Q: How does a binder grip a site where glycines and alanines offer little to hold, right beside long, positively charged side chains? The target is a heavy-metal-associated domain-containing protein from Burkholderiaceae.

Its sequence is MNVWDLEVTGMTCGGCAAKVKRAVTSLDPTAEVTVDLDRGHVQVHTLRQQGEIEAKIQSLGYGVAAASV

The starting minibinder is SATQDLFFIALNFIEAVTKAPDPEAAIEANEKEATDKISNFFKANKKEGIDAKAVADEIKTFFEHDKESLPADQQEKYQLGINKIVEIIKKAG

Computed backbone of the complex, before any changes:
């Protein structure tokens, strides 16, 4: 189980968070997704690789980068 | 935010209706589960003071815009799901 911490820009409301969560769970139904809208931060616990998760979120129209430490 | 879970419940319901060959049957089959999840949401978040009519309107506005990205043949089913889940949310609050 991997843990990916991502910075996601362009999310403005709870609906955006819901779409991100759905997009990730469509790739991995077992994934656990936490969205912090105020910080634009998404944490994903998944069997998938970081690049797959980033690409899926980007397909929704959001900017995505790995979170800084 | 607390309301993220409600948006997710709504999305799951709307998608179940949209993917079904008979959207009215899908609404009937999924309505009880959606109602229970929404009721549990408001019970768990009672102290947040969430305005059910206001959040239902936000959900309606968001998913009606989201619908526009779908093929035309799916939009009718999507709207039926929206209408029903908004009704359930308003009744639960």
């Amino acid at each position: 189980m991997n843990v990916w911490d991502l910075e996601v820009t362009g999310m403005t409301c709870g609906g955006c968070a819901a779409k991100v969560k759905r997009a990730v769970t469509s790739l991995d139904p077992t994934a656990e997704v936490t969205v912090d809208l105020d910080r634009g931060h998404v944490q994903v616990h998944t069997l998938r690789q970081q690049g797959e998760i980033e690409a899926k979120i980007q397909s929704l129209g959001y900017g995505v980068a790995a979170a800084s430490v | 935010s607390a309301t993220q879970d409600l948006f997710f419940i709504a999305l799951n319901f709307i998608e179940a209706v949209t993917k079904a060959p008979d959207p009215e049957a899908a609404i009937e089959a999924n309505e009880k589960e959606a109602t229970d999840k929404i009721s549990n949401f408001f019970k768990a978040n009672k102290k947040e003071g969430i305005d059910a009519k206001a959040v239902a309107d936000e959900i309606k506005t968001f998913f009606e815009h989201d619908k526009e990205s779908l093929p035309a043949d799916q939009q009718e089913k999507y709207q039926l799901g929206i209408n029903k889940i908004v009704e359930i949310i308003k009744k639960a609050g």

A: The structures and effects described here are computed, so they are plausible but unconfirmed by measurement. The site centres on the target helix spanning G14 to R22. The binder meets it with Q4, F7, F8, L11 and E15 from helix 1, and F62 and D66 from helix 3. This starting design is the current lead.

Q: What does Q4D do to the binder?

A: It is predicted to diminish binding. Q4 rests against target A17 and L37 and hydrogen-bonds to the backbone of target V35. Aspartate may be too short to do the same, though this design has no reliably modelled position on the target.

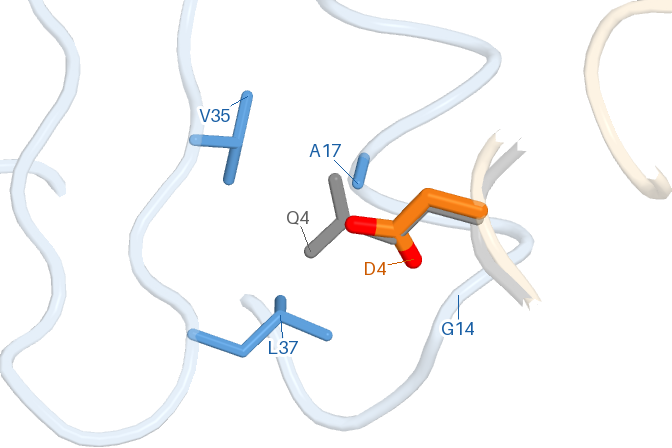
Q4D, overlaid on the earlier pose near target G14, A17, V35 and L37, with the old side chain gray, the new one orange and target residues blue. The close-ups each come from a single predicted structure, whose polar contacts are dashed; the text follows the consensus of the predictions, so the two can differ.

Q: And E15F, farther along helix 1?

A: This design is a poorer predicted binder. E15 forms a salt bridge with target R22, which phenylalanine cannot do. That loss may be why no convincing complex emerges.

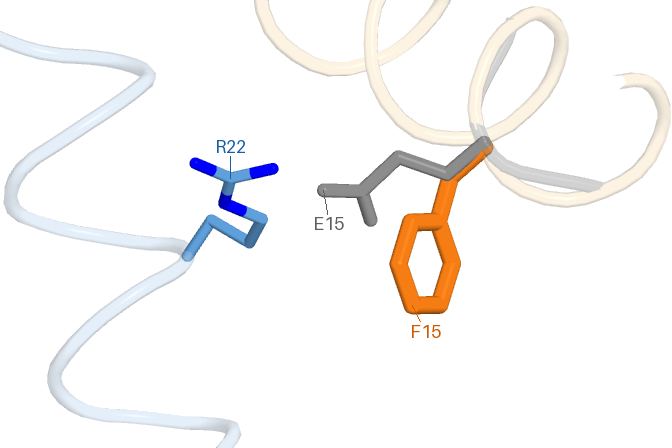
E15F, overlaid on the earlier pose beside target R22.

Q: What about L11Q?

A: The swap is predicted to be harmful. L11 lies at the centre of the interface, against target A18, K19 and R22. Glutamine leaves the docking uncertain, perhaps because it gives up nonpolar contact without supplying a complementary charge.

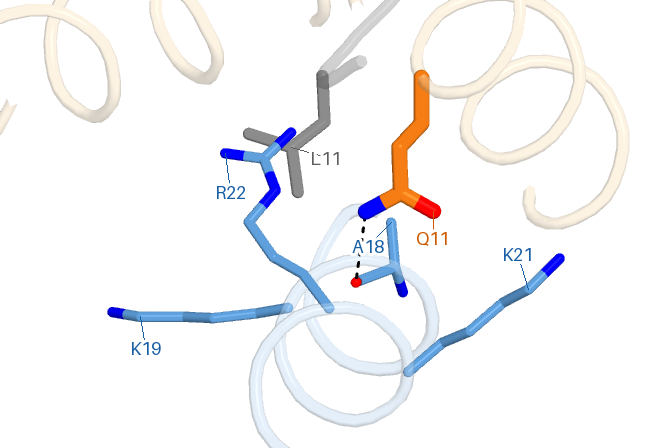
L11Q with target A18, K19, K21 and R22.

Q: How does F7L fare?

A: Predicted binding diminishes. The F7 ring covers target G14 and G15, where the lack of side chains exposes the backbone. Branched leucine probably covers that surface less well, although its placement is unresolved.

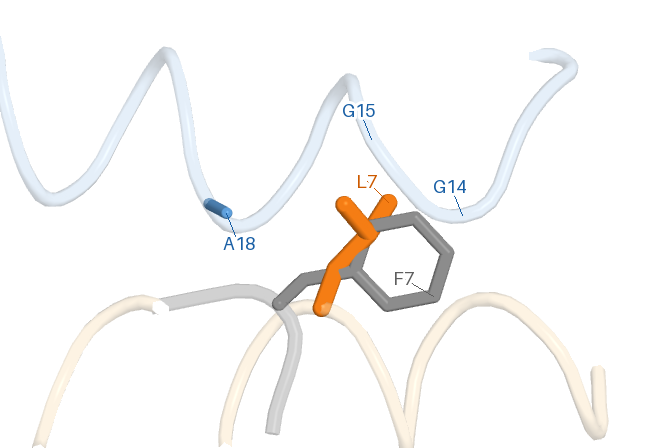
F7L with target G14, G15 and A18.

Q: What happens with L11A?

A: It makes a poorer predicted binder, with no dependable pose. Alanine presumably falls short of target A18, K19 and R22, which leucine reaches.

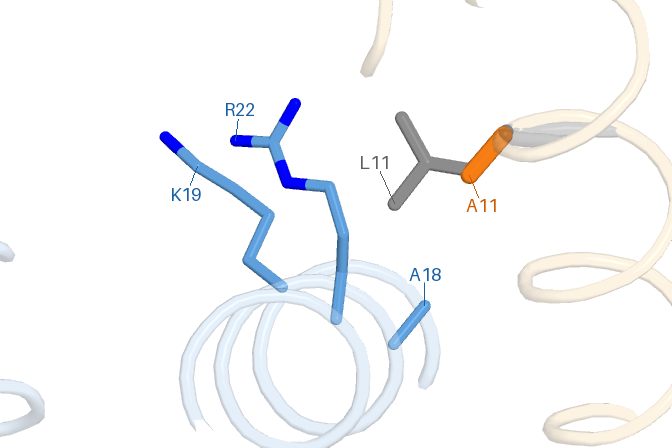
L11A, overlaid on the earlier pose near target A18, K19 and R22.

Q: And F63Y, on helix 3?

A: It is predicted to boost binding, and this design becomes the current lead. F63 has no consistent contact with the target, whereas tyrosine, longer by a hydroxyl, grazes target G15 and A18. Such light contact does not clearly explain the gain.

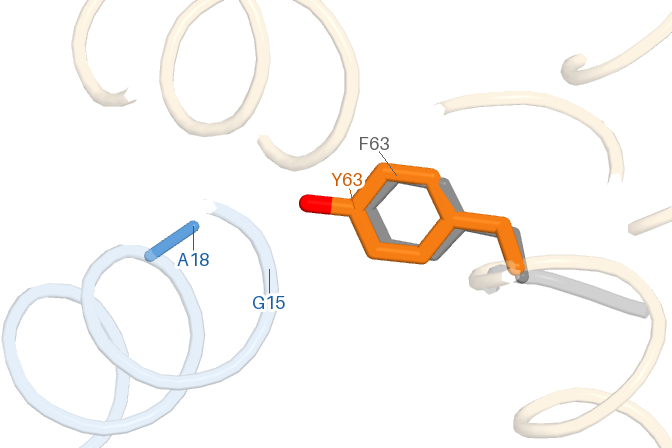
F63Y with target G15 and A18.

Q: What does F8D do?

A: It is predicted to be harmful. F8 spreads across target A18, K21 and R22, while aspartate contacts only K21, forming a salt bridge. That charge pair apparently cannot replace the ring's broad coverage.

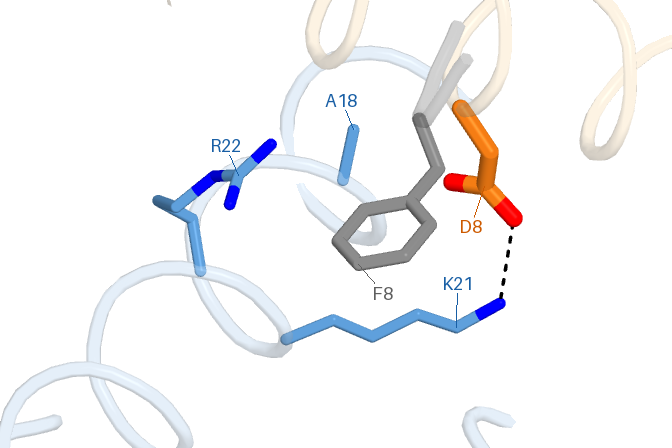
F8D with target A18, K21 and R22.

Q: How about L11H+E15K+Y63L?

A: This is a far poorer predicted binder, and its placement is unclear. Histidine replaces the leucine against target A18, K19 and R22, lysine puts a like charge where E15 pairs with target R22, and the ring at binder position 63 disappears. Repulsion is plausible, but no single swap can be blamed.

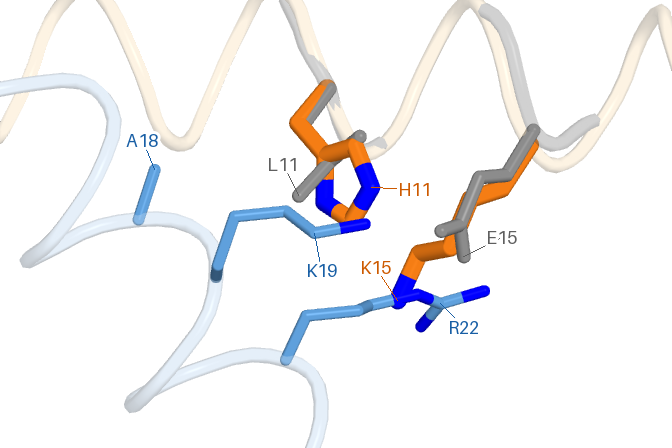
L11H+E15K, overlaid on the earlier pose near target A18, K19 and R22.

Q: What about L11E?

A: It is predicted to diminish binding sharply. Glutamate could in principle pair with target K19 and R22, both touched by leucine, yet no trustworthy arrangement appears. In this design, the charge seemingly fails to repay the lost nonpolar packing.

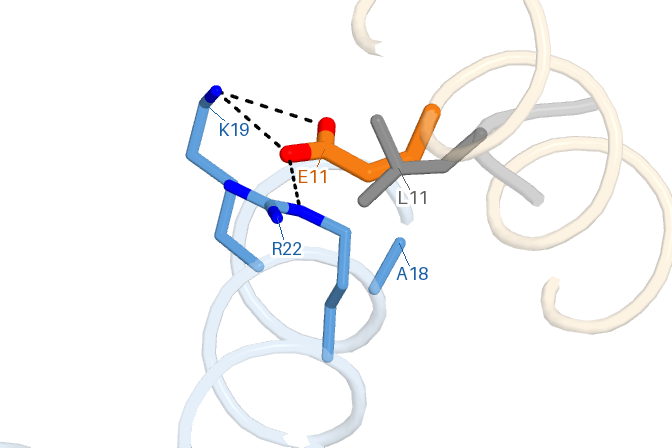
L11E with target A18, K19 and R22.

Q: What happens with L11I+E15R+F62M?

A: The design is a far poorer predicted binder, with no settled pose. Isoleucine reshapes the central contact, arginine replaces the acid paired with target R22, and methionine removes the ring lying on target C13, G15, C16 and K19. Their effects cannot be separated.

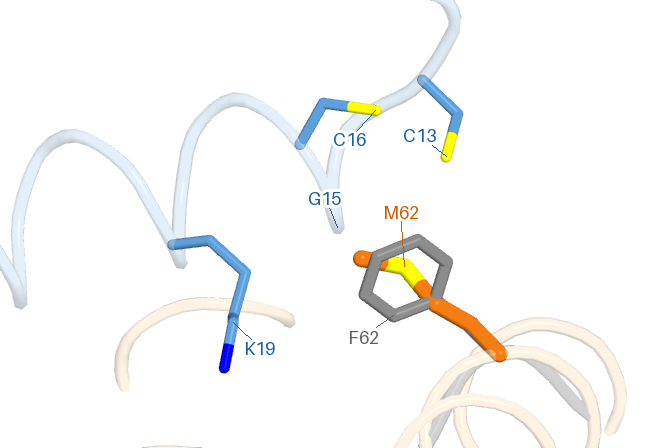
F62M, overlaid on the earlier pose near target C13, G15, C16 and K19.

Q: And F8Y?

A: The swap is predicted to be helpful and joins F63Y in the current lead. Tyrosine sits against target A18, K21 and R22 just as phenylalanine does, so the contacts leave the hydroxyl's benefit unexplained.

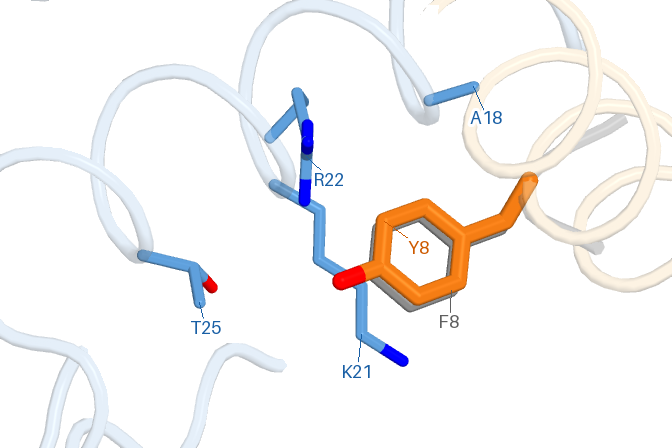
F8Y with target A18, K21, R22 and T25.

Q: How does Q4L+F7W+L11E fare?

A: It is predicted to boost binding greatly and becomes the current lead. L4 gives up the hydrogen bond to target V35 and only brushes the surface, while W7 lays a larger ring over target G14 and G15. E11 keeps leucine's contacts and adds salt bridges to target K19 and R22. Binder Y78, on helix 4, gains a hydrogen bond to target K19, binder Y8 trades target R22 for A17, and binder F62 leaves target C16.

L11E alone is predicted to be very harmful in the earlier lead, so its value appears to depend on its neighbours, now L4, W7 and Y8. No one swap can take the credit.

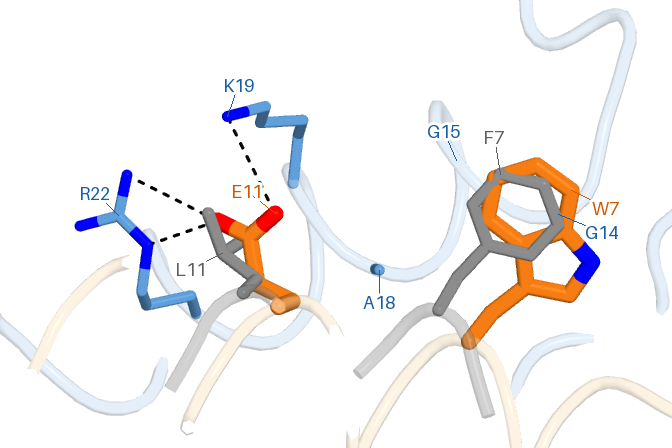
L11E+F7W with target G14, G15, A18, K19 and R22.

Q: What about E11Y?

A: The result is a much poorer predicted binder. Tyrosine still touches target A18, K19 and R22, but the salt bridges vanish, as does binder Y78's hydrogen bond. Here charge seems to matter more than bulk.

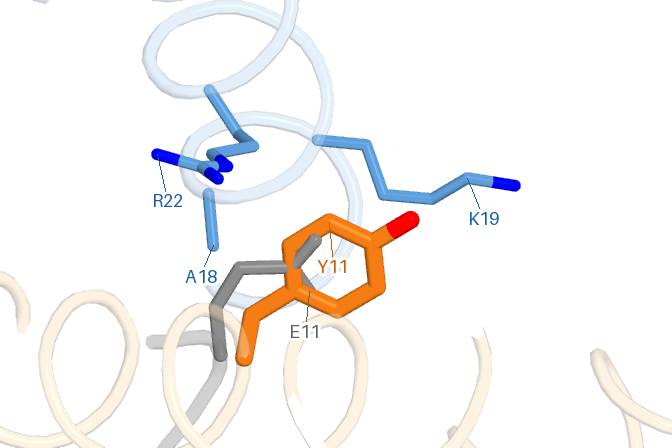
E11Y with target A18, K19 and R22.

Q: And W7Y?

A: It is predicted to diminish binding. Both rings lie on target G14 and G15, so tryptophan's advantage may come from its wider face.

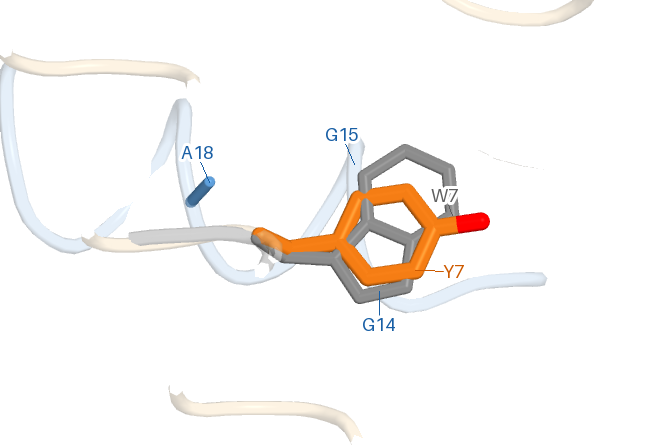
W7Y with target G14, G15 and A18.

Q: What does W7F+E11D+E68S do?

A: The combination is predicted to be harmful. F7 still covers the target glycines. D11 keeps the salt bridges and adds a backbone hydrogen bond with target R22, but packs against only target A18. Binder position 68 makes no steady contact either way. The smaller ring or shorter acid could be responsible.

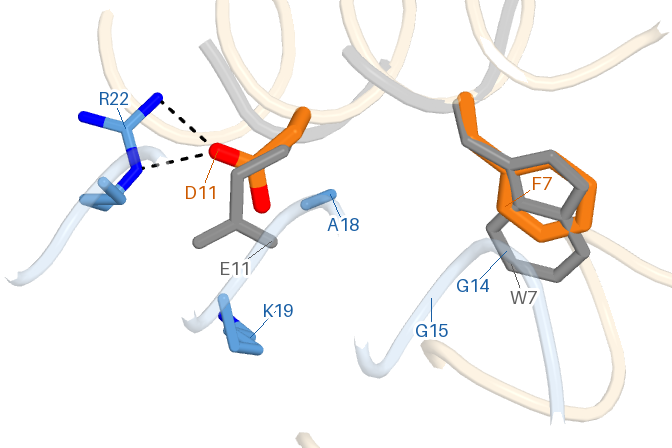
E11D+W7F with target G14, G15, A18, K19 and R22.

Q: How about Y8F?

A: It gives a poorer predicted binder. Either ring contacts target A17, A18 and K21, so tyrosine is again preferred without an evident reason.

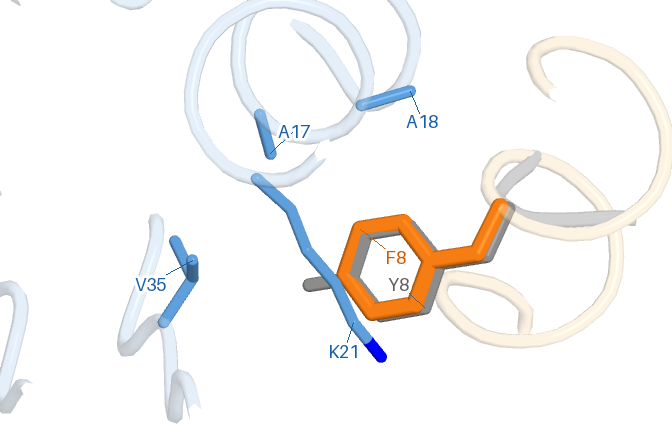
Y8F with target A17, A18, K21 and V35.

Q: Which design is best overall?

A: The one carrying Q4L+F7W+F8Y+L11E+F63Y, a far better predicted binder than the start, with a confidently modelled interface.

Its sequence is SATLDLWYIAENFIEAVTKAPDPEAAIEANEKEATDKISNFFKANKKEGIDAKAVADEIKTFYEHDKESLPADQQEKYQLGINKIVEIIKKAG

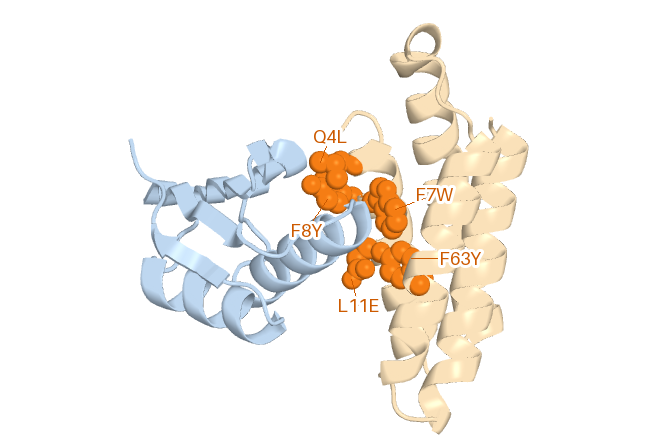
The final complex, with the target pale blue, the binder pale orange and side chains that differ from the start as orange spheres.

Q: What does this target want from a binder?

A: The predictions favor rings over the target's small residues and acids beside its positive charges. On the binder, that means tryptophan at 7 over the glycines, tyrosine at 8 and 63, and glutamate at 11, provided its neighbours suit it. Binder E15 pairs with target R22, binder D66 and Y78 hold target K19, and binder F62 covers target C13 and G15, though D66 and Y78 are never varied, and F62 never on its own. The predictions argue against aspartate at 4, losing the rings at 7 or 8, and removing the acid at 15 or an established salt bridge at 11.